Researcher: The target is an ArsR family transcriptional regulator from Methanomicrobiales: MTHSDDQSGYHRSEWRKISQDLTGREIVYFISGSPDGVRETKIKSFMHDVFRFSFSGSIEPHLEKIEKDGLISKETTRSGARIWHANHDKVIEMVTNELDEMKYREKELRELHAFLINTYGD

The starting nanobody, numbered sequentially along its chain, is: QVQLQESGGGLVQAGGSLRLSCAASGTISGFANMGWYRQAPGKEREFVATINYGGSTRYADSVKGRFTISRDNAKNTVYLQMNSLKPEDTAVYYCAVSRRFFGPPEYWGQGTQVTVSS

Co-folded model of the target and the binder:
């Protein structure tokens, strides 16, 4: 999956993680919500059905990008089918970091909001 | 953008069965999560069951073993098979769906009444 942005740099660098990659995030969530793993063909169908996204070629390079981040791994069955599993410890770490970043952003916005009300809201 | 049409509610004697259906139509052809909630008179809406796109299910303890949730992704429809019904199952049952695997439902149906007589 390539992004469709015009230029890099208008987003802060801490936003480039999996949370900025909507398709990658939902794929990780699908796999994480499937204790027995998920077949590649089902992931492809999910992306088409829910997000109207179709891969122009094989989905495997997109999954391998996520695998490089340590979030998922593949298993090949005796029949040759590929099943993707979540690395639960790594996904937990990622979600924990996201929760911490959201808490920080909330505090930042609350301070800005209070300043604006105090300065201009009379 | 999404219309949820529930069906299958009605009046049934205790010990009986009902099957609820909820078909989704509109611009969204699939959901990561589909589920059922219910609200009895004077009570808050409560979780009943959910099923994700991969087929993994969760149930409230009060219905586990008696209710079975299923979905047909091609029809964009979710079902609730309710067996061994009890008077305390009497409620308005709501279908709910989301494009996200986790988090609160995005879309809700209008509800269908289920009444279980003794």
């Amino acid at each position: 999956m390539t992004h469709s942005d015009d230029q890099s740099g208008y987003h802060r660098s801490e936003w480039r993680k999996i949370s900025q990659d909507l398709t990658g995030r939902e794929i990780v969530y699908f796999i994480s919500g499937s204790p027995d793993g998920v077949r590649e063909t089902k992931i492809k169908s999910f992306m088409h059905d829910v997000f109207r996204f179709s891969f122009s070629g094989s989905i495997e390079p997109h999954l391998e990008k996520i695998e490089k981040d340590g979030l998922i791994s593949k298993e090949t069955t005796r029949s040759g089918a590929r099943i993707w599993h979540a690395n639960h410890d790594k996904v937990i770490e990622m979600v924990t970091n996201e929760l911490d970043e959201m808490k920080y952003r909330e505090k930042e916005l609350r301070e800005l909001h209070a300043f604006l009300i105090n300065t201009y809201g009379d | 953008q999404v219309q949820l049409q529930e069906s299958g509610g009605g009046l049934v004697q205790a010990g009986g069965s009902l099957r609820l259906s909820c078909a989704a139509s509109g611009t969204i052809s699939g959901f990561a999560n589909m589920g059922w909630y219910r609200q009895a008179p004077g009570k808050e809406r409560e979780f009943v069951a959910t099923i994700n796109y991969g087929g993994s299910t969760r149930y409230a303890d009060s219905v586990k073993g008696r209710f079975t949730i299923s979905r047909d992704n091609a029809k964009n429809t979710v079902y609730l098979q309710m067996n061994s019904l009890k008077p305390e199952d009497t409620a308005v049952y709501y279908c709910a769906v989301s494009r996200r695997f986790f988090g609160p439902p995005e879309y809700w149906g209008q509800g269908t009444q289920v009444t279980v007589s003794s």

Modeller: All structures and binding effects here are computed predictions, not experimental measurements.

Researcher: If the binder's CDR3 loop carried F102G, would binding suffer?

Modeller: Yes, predicted binding suffers badly. F102 lies against target Y29, and with glycine there is no reliable pose. Losing the ring probably removes that support and may also loosen the loop.

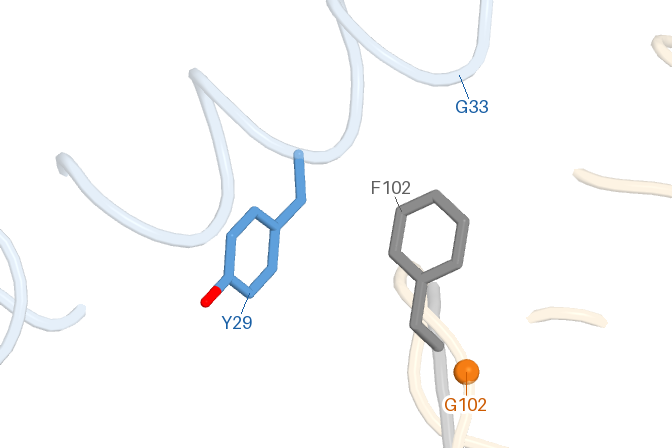
F102G laid onto the parent's pose near target Y29 and G33, with the old side chain gray, the new residue orange and target residues blue. Throughout, dashed lines are the polar contacts of just the one model drawn; the text goes by what most predictions agree on, which may be fewer bonds.

Researcher: Is the neighbouring F101L mutant worse at binding than the starting design?

Modeller: No, it is predicted to be better, and becomes the parent for further substitutions. Leucine keeps phenylalanine's contacts with target Y29, F30 and F46, so this aromatic patch apparently needs no ring at 101. In CDR2, binder N52 gains a hydrogen bond to target S34, while binder S56 loses one to the target's G33 backbone.

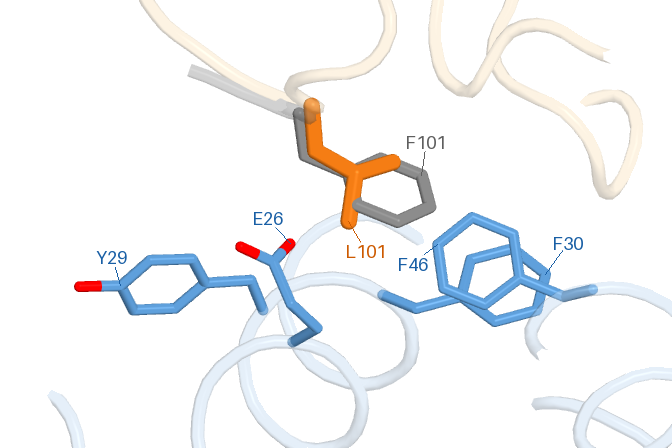
F101L with target E26, Y29, F30 and F46.

Researcher: I'm deciding whether to order T27S, in CDR1. Does it bind better or worse than the parent?

Modeller: Neither, the prediction is about the same, so threonine stays. It only grazes target R52, and serine makes no lasting contact, so there seems little to lose.

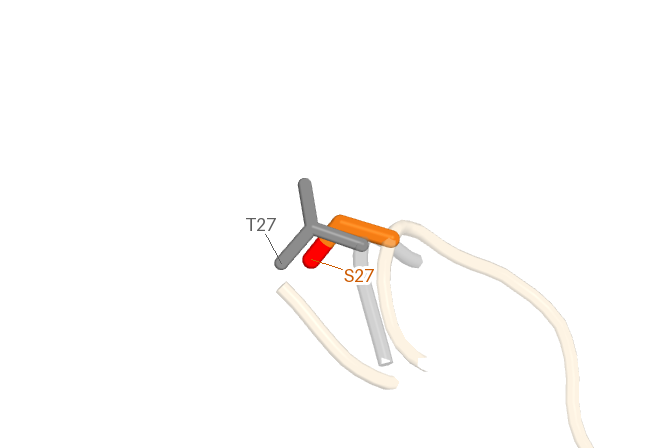
T27S, with no target residue close enough to draw.

Researcher: Would binding suffer with R99M in CDR3?

Modeller: Yes, a large loss is expected. R99 rests on target V50. Methionine could in principle suit a valine, yet the mutant has no convincing placement, so that contact alone doesn't explain the loss.

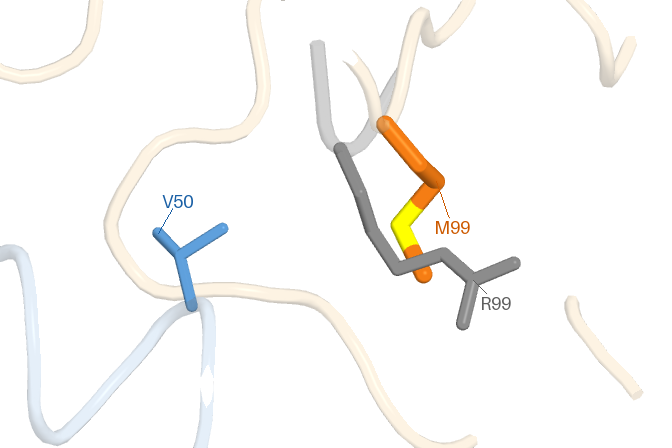
R99M laid onto the parent's pose beside target V50.

Researcher: Is the CDR2 mutant G54R worse than the parent?

Modeller: No, their predicted binding is comparable, and glycine stays. G54 just brushes target F30, whereas arginine forms a salt bridge with target E26 and leans on Y29. The binder also sits differently, so these contacts aren't simply additions to the old interface.

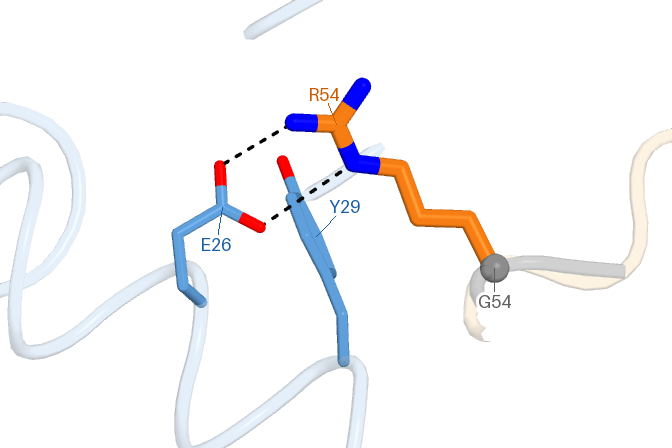
G54R with target E26 and Y29, the parent laid onto the new pose.

Researcher: Does L101K bind better or worse?

Modeller: Far worse, by prediction. Leucine sits against target Y29, F30 and F46, while the lysine mutant finds no dependable pose. Burying a charge among those rings is probably costly.

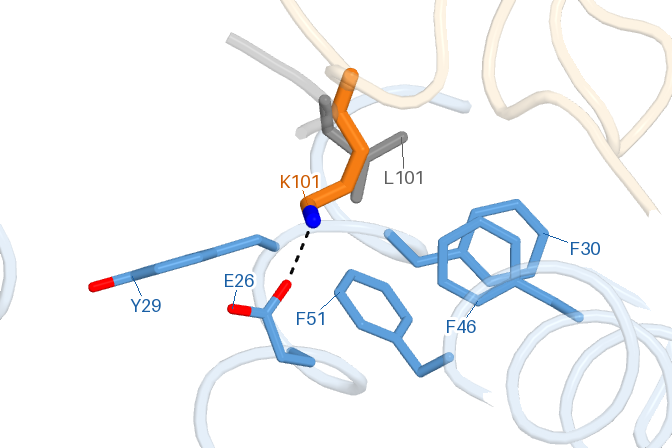
L101K with target E26, Y29, F30, F46 and F51.

Researcher: If Y53D were made in CDR2, would binding suffer?

Modeller: Yes, modelled binding falls sharply. Y53 nestles against target F30, K42, S45, F46, D49 and V50, hydrogen bonding to S45 and D49. With aspartate, the pose is uncertain. It is probably too short to fill the site, and target D49 may repel its charge.

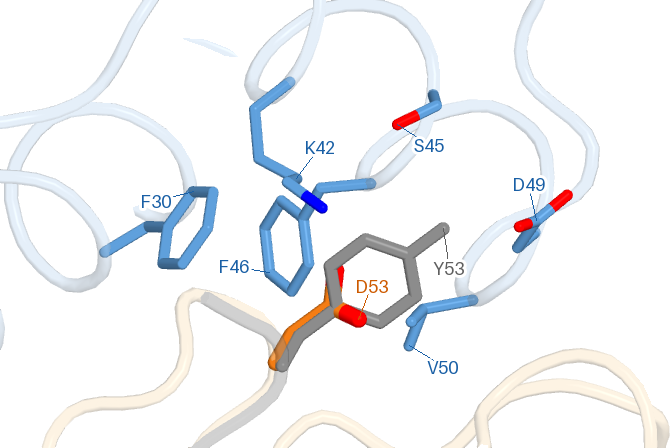
Y53D laid onto the parent's pose among target F30, K42, S45, F46, D49 and V50.

Researcher: Is F102V worse than the parent?

Modeller: Yes, it is predicted to be much worse. F102 only skims target Y29 and G33 in this parent, and valine keeps no regular contact. Binder N52 also loses its bond to target S34, and binder L101 leaves target F46, suggesting that the ring helps position other binder residues.

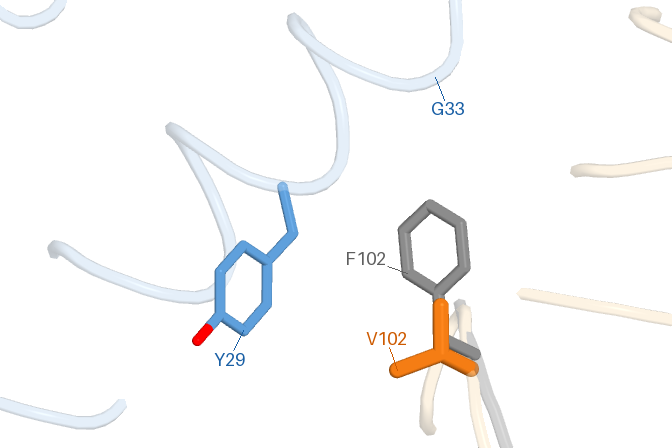
F102V with target Y29 and G33.

Researcher: Would ordering S56A, in CDR2, get me a better or worse binder?

Modeller: Neither, computed binding is about level, and serine stays. It lightly touches target G33, S34 and P35, while alanine settles against S34. The hydroxyl looks dispensable beside this target loop.

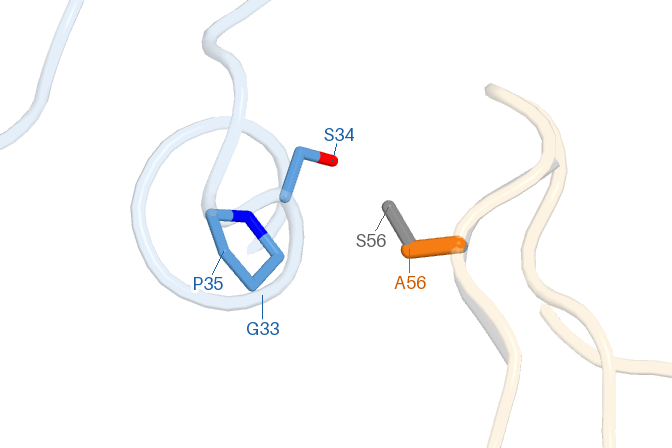
S56A with target G33, S34 and P35.

Researcher: Would Y53W hurt binding?

Modeller: Yes, predicted binding drops. Tryptophan still covers target F30, S45, F46, D49 and V50, but lacks tyrosine's hydrogen bonds and its contact with K42. Binder N52 also loses its bond to target S34, and binder R99 its packing against target V50. A larger ring seems to replace only part of what tyrosine does.

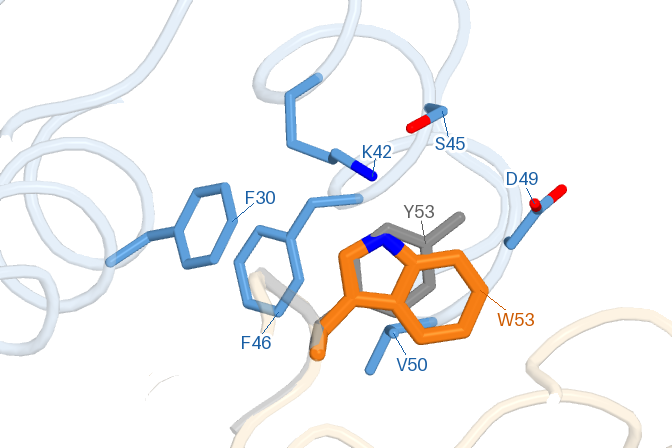
Y53W with target F30, K42, S45, F46, D49 and V50.

Researcher: Is R99F a poorer binder than the parent?

Modeller: Yes, far poorer in the prediction. Arginine's contact with target V50 gives way to an ill-defined pose. As with methionine, hydrophobicity seems insufficient. Arginine's charge or shape may matter, though the contacts don't show how.

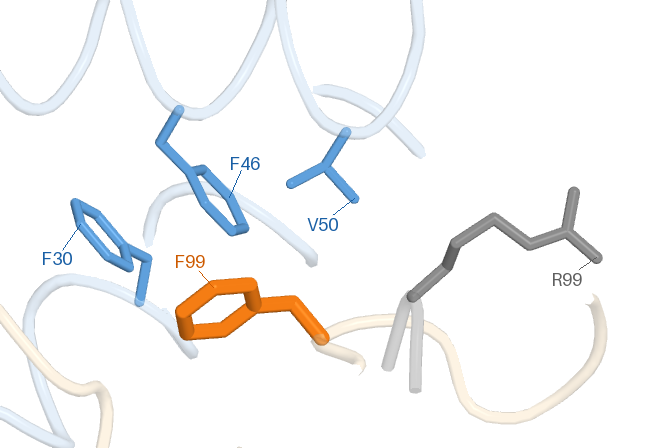
R99F with target F30, F46 and V50.

Researcher: I'm considering F102I. Better or worse?

Modeller: Worse, with a steep drop in expected binding. Isoleucine doesn't maintain the ring's light touch on target Y29 and G33. As with valine, binder N52 loses its bond to target S34, and binder L101 its contact with target F46. These branched side chains appear unable to stand in for the ring.

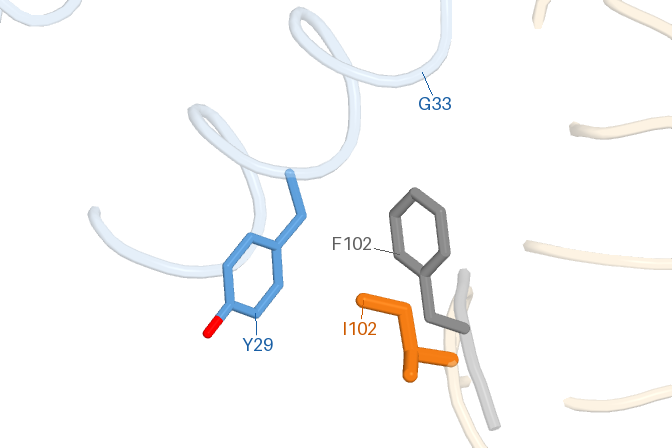
F102I with target Y29 and G33.

Researcher: If Y53L were made, would binding suffer?

Modeller: Yes, severely, according to the model, and no clear pose emerges. Leucine is hydrophobic, but probably cannot replace a ring lying against target F30 and F46, and its side chain cannot hydrogen bond to target S45 or D49.

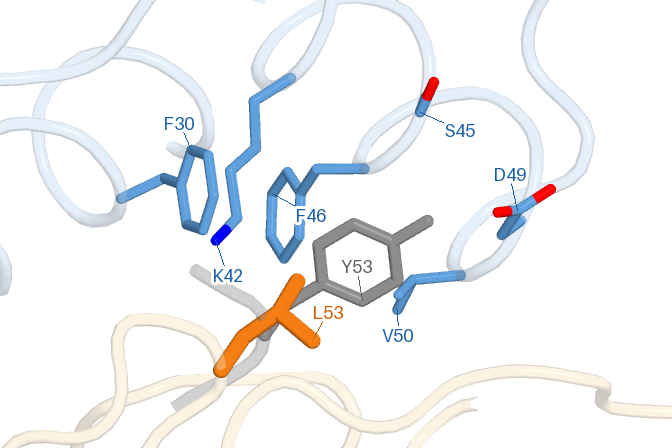
Y53L with target F30, K42, S45, F46, D49 and V50.

Researcher: Is L101S worse at binding than the parent?

Modeller: No, it is predicted to be better, and becomes the new parent. Serine keeps leucine's contact with target Y29 but gives up F30 and F46, while binder F102 now rests against target G33. Perhaps a small, uncharged residue lets the neighbouring ring settle closer.

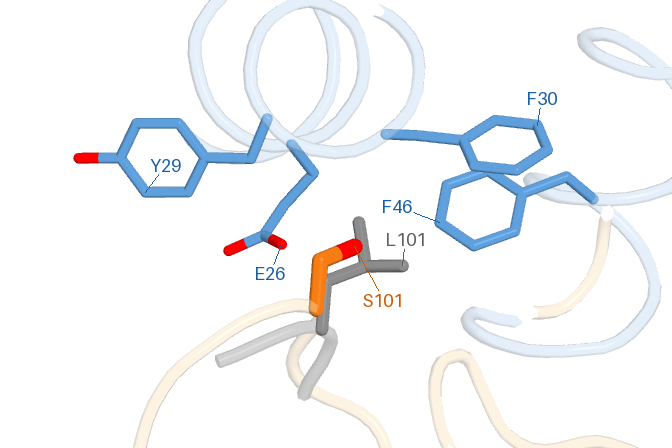
L101S with target E26, Y29, F30 and F46.

Researcher: On that parent, does Y53G bind better or worse?

Modeller: Predicted binding is far worse. Glycine removes the side chain that spans target F30, K42, S45, F46 and D49 and bonds to S45 and D49. The mutant cannot be placed with confidence, consistent with tyrosine acting as an anchor.

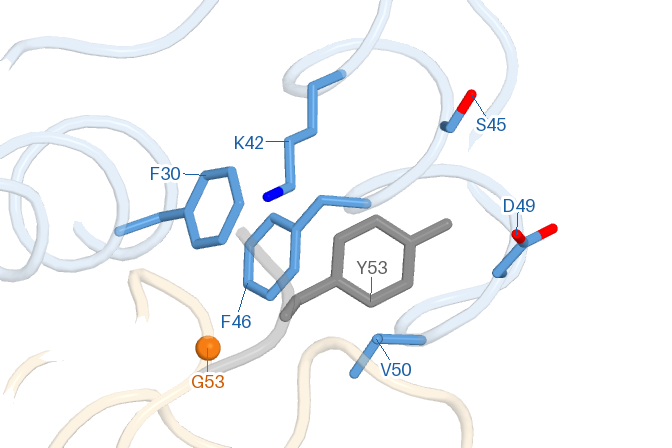
Y53G with target F30, K42, S45, F46, D49 and V50.

Researcher: Would binding suffer with N52Y, next door?

Modeller: Yes, the computed loss is large. N52 hydrogen bonds to target S34 and the G33 backbone, and the mutant has no trustworthy pose. Tyrosine is probably too bulky to reproduce that close polar fit.

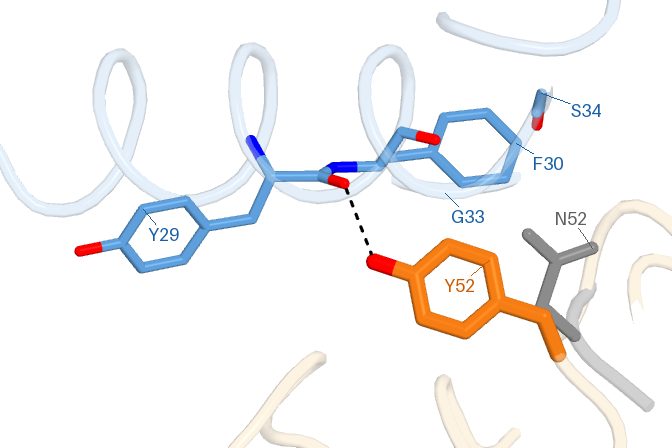
N52Y with target Y29, F30, G33 and S34.

Researcher: Is R100K, in CDR3, worse than the parent?

Modeller: No, they are predicted to be comparable, so arginine stays. Both form a salt bridge with target E26. Lysine also comes near the like charge of target R25, while binder Y53 gains contact with target V50. Either positive side chain seems adequate.

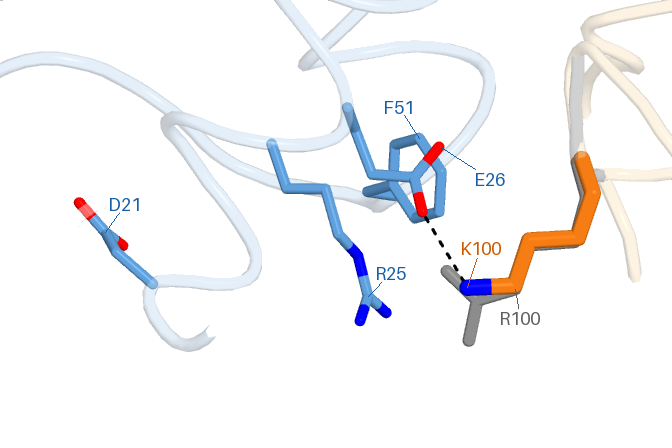
R100K with target D21, R25, E26 and F51.

Researcher: Which design is best overall?

Modeller: The one carrying F101S, reached through F101L and then L101S. It has a confidently modelled interface and is predicted to bind far better than the start: QVQLQESGGGLVQAGGSLRLSCAASGTISGFANMGWYRQAPGKEREFVATINYGGSTRYADSVKGRFTISRDNAKNTVYLQMNSLKPEDTAVYYCAVSRRSFGPPEYWGQGTQVTVSS

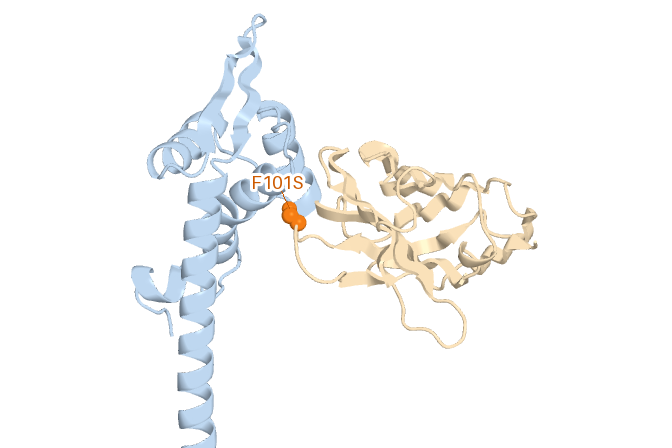
The whole final complex, with the target pale blue, the binder pale orange and the side chain changed by F101S as orange spheres.

Researcher: What does this target want from a binder?

Modeller: The predictions favor tyrosine at binder position 53, combining a ring against the target's helical F30 and F46 with hydrogen bonds to S45 and D49. Beside it, they favor the compact, polar N52, bonding to target G33 and S34.

In CDR3, they favor arginine at 99 against target V50, a positive side chain at 100 facing target E26, and phenylalanine at 102 against target Y29 and G33. At 101, small and uncharged does best, with serine ahead of leucine and leucine ahead of phenylalanine. In CDR1, binder S29 and G30 bond to the target's D49 backbone, binder A32 meets target F46, and binder T27 makes a backbone bond to target R52, though that loop's preferences are largely untested.

The predictions argue against replacing binder N52, Y53, R99 or F102, and against lysine at 101. Binder positions 27, 54 and 56 tolerate the substitutions tried, without a predicted gain.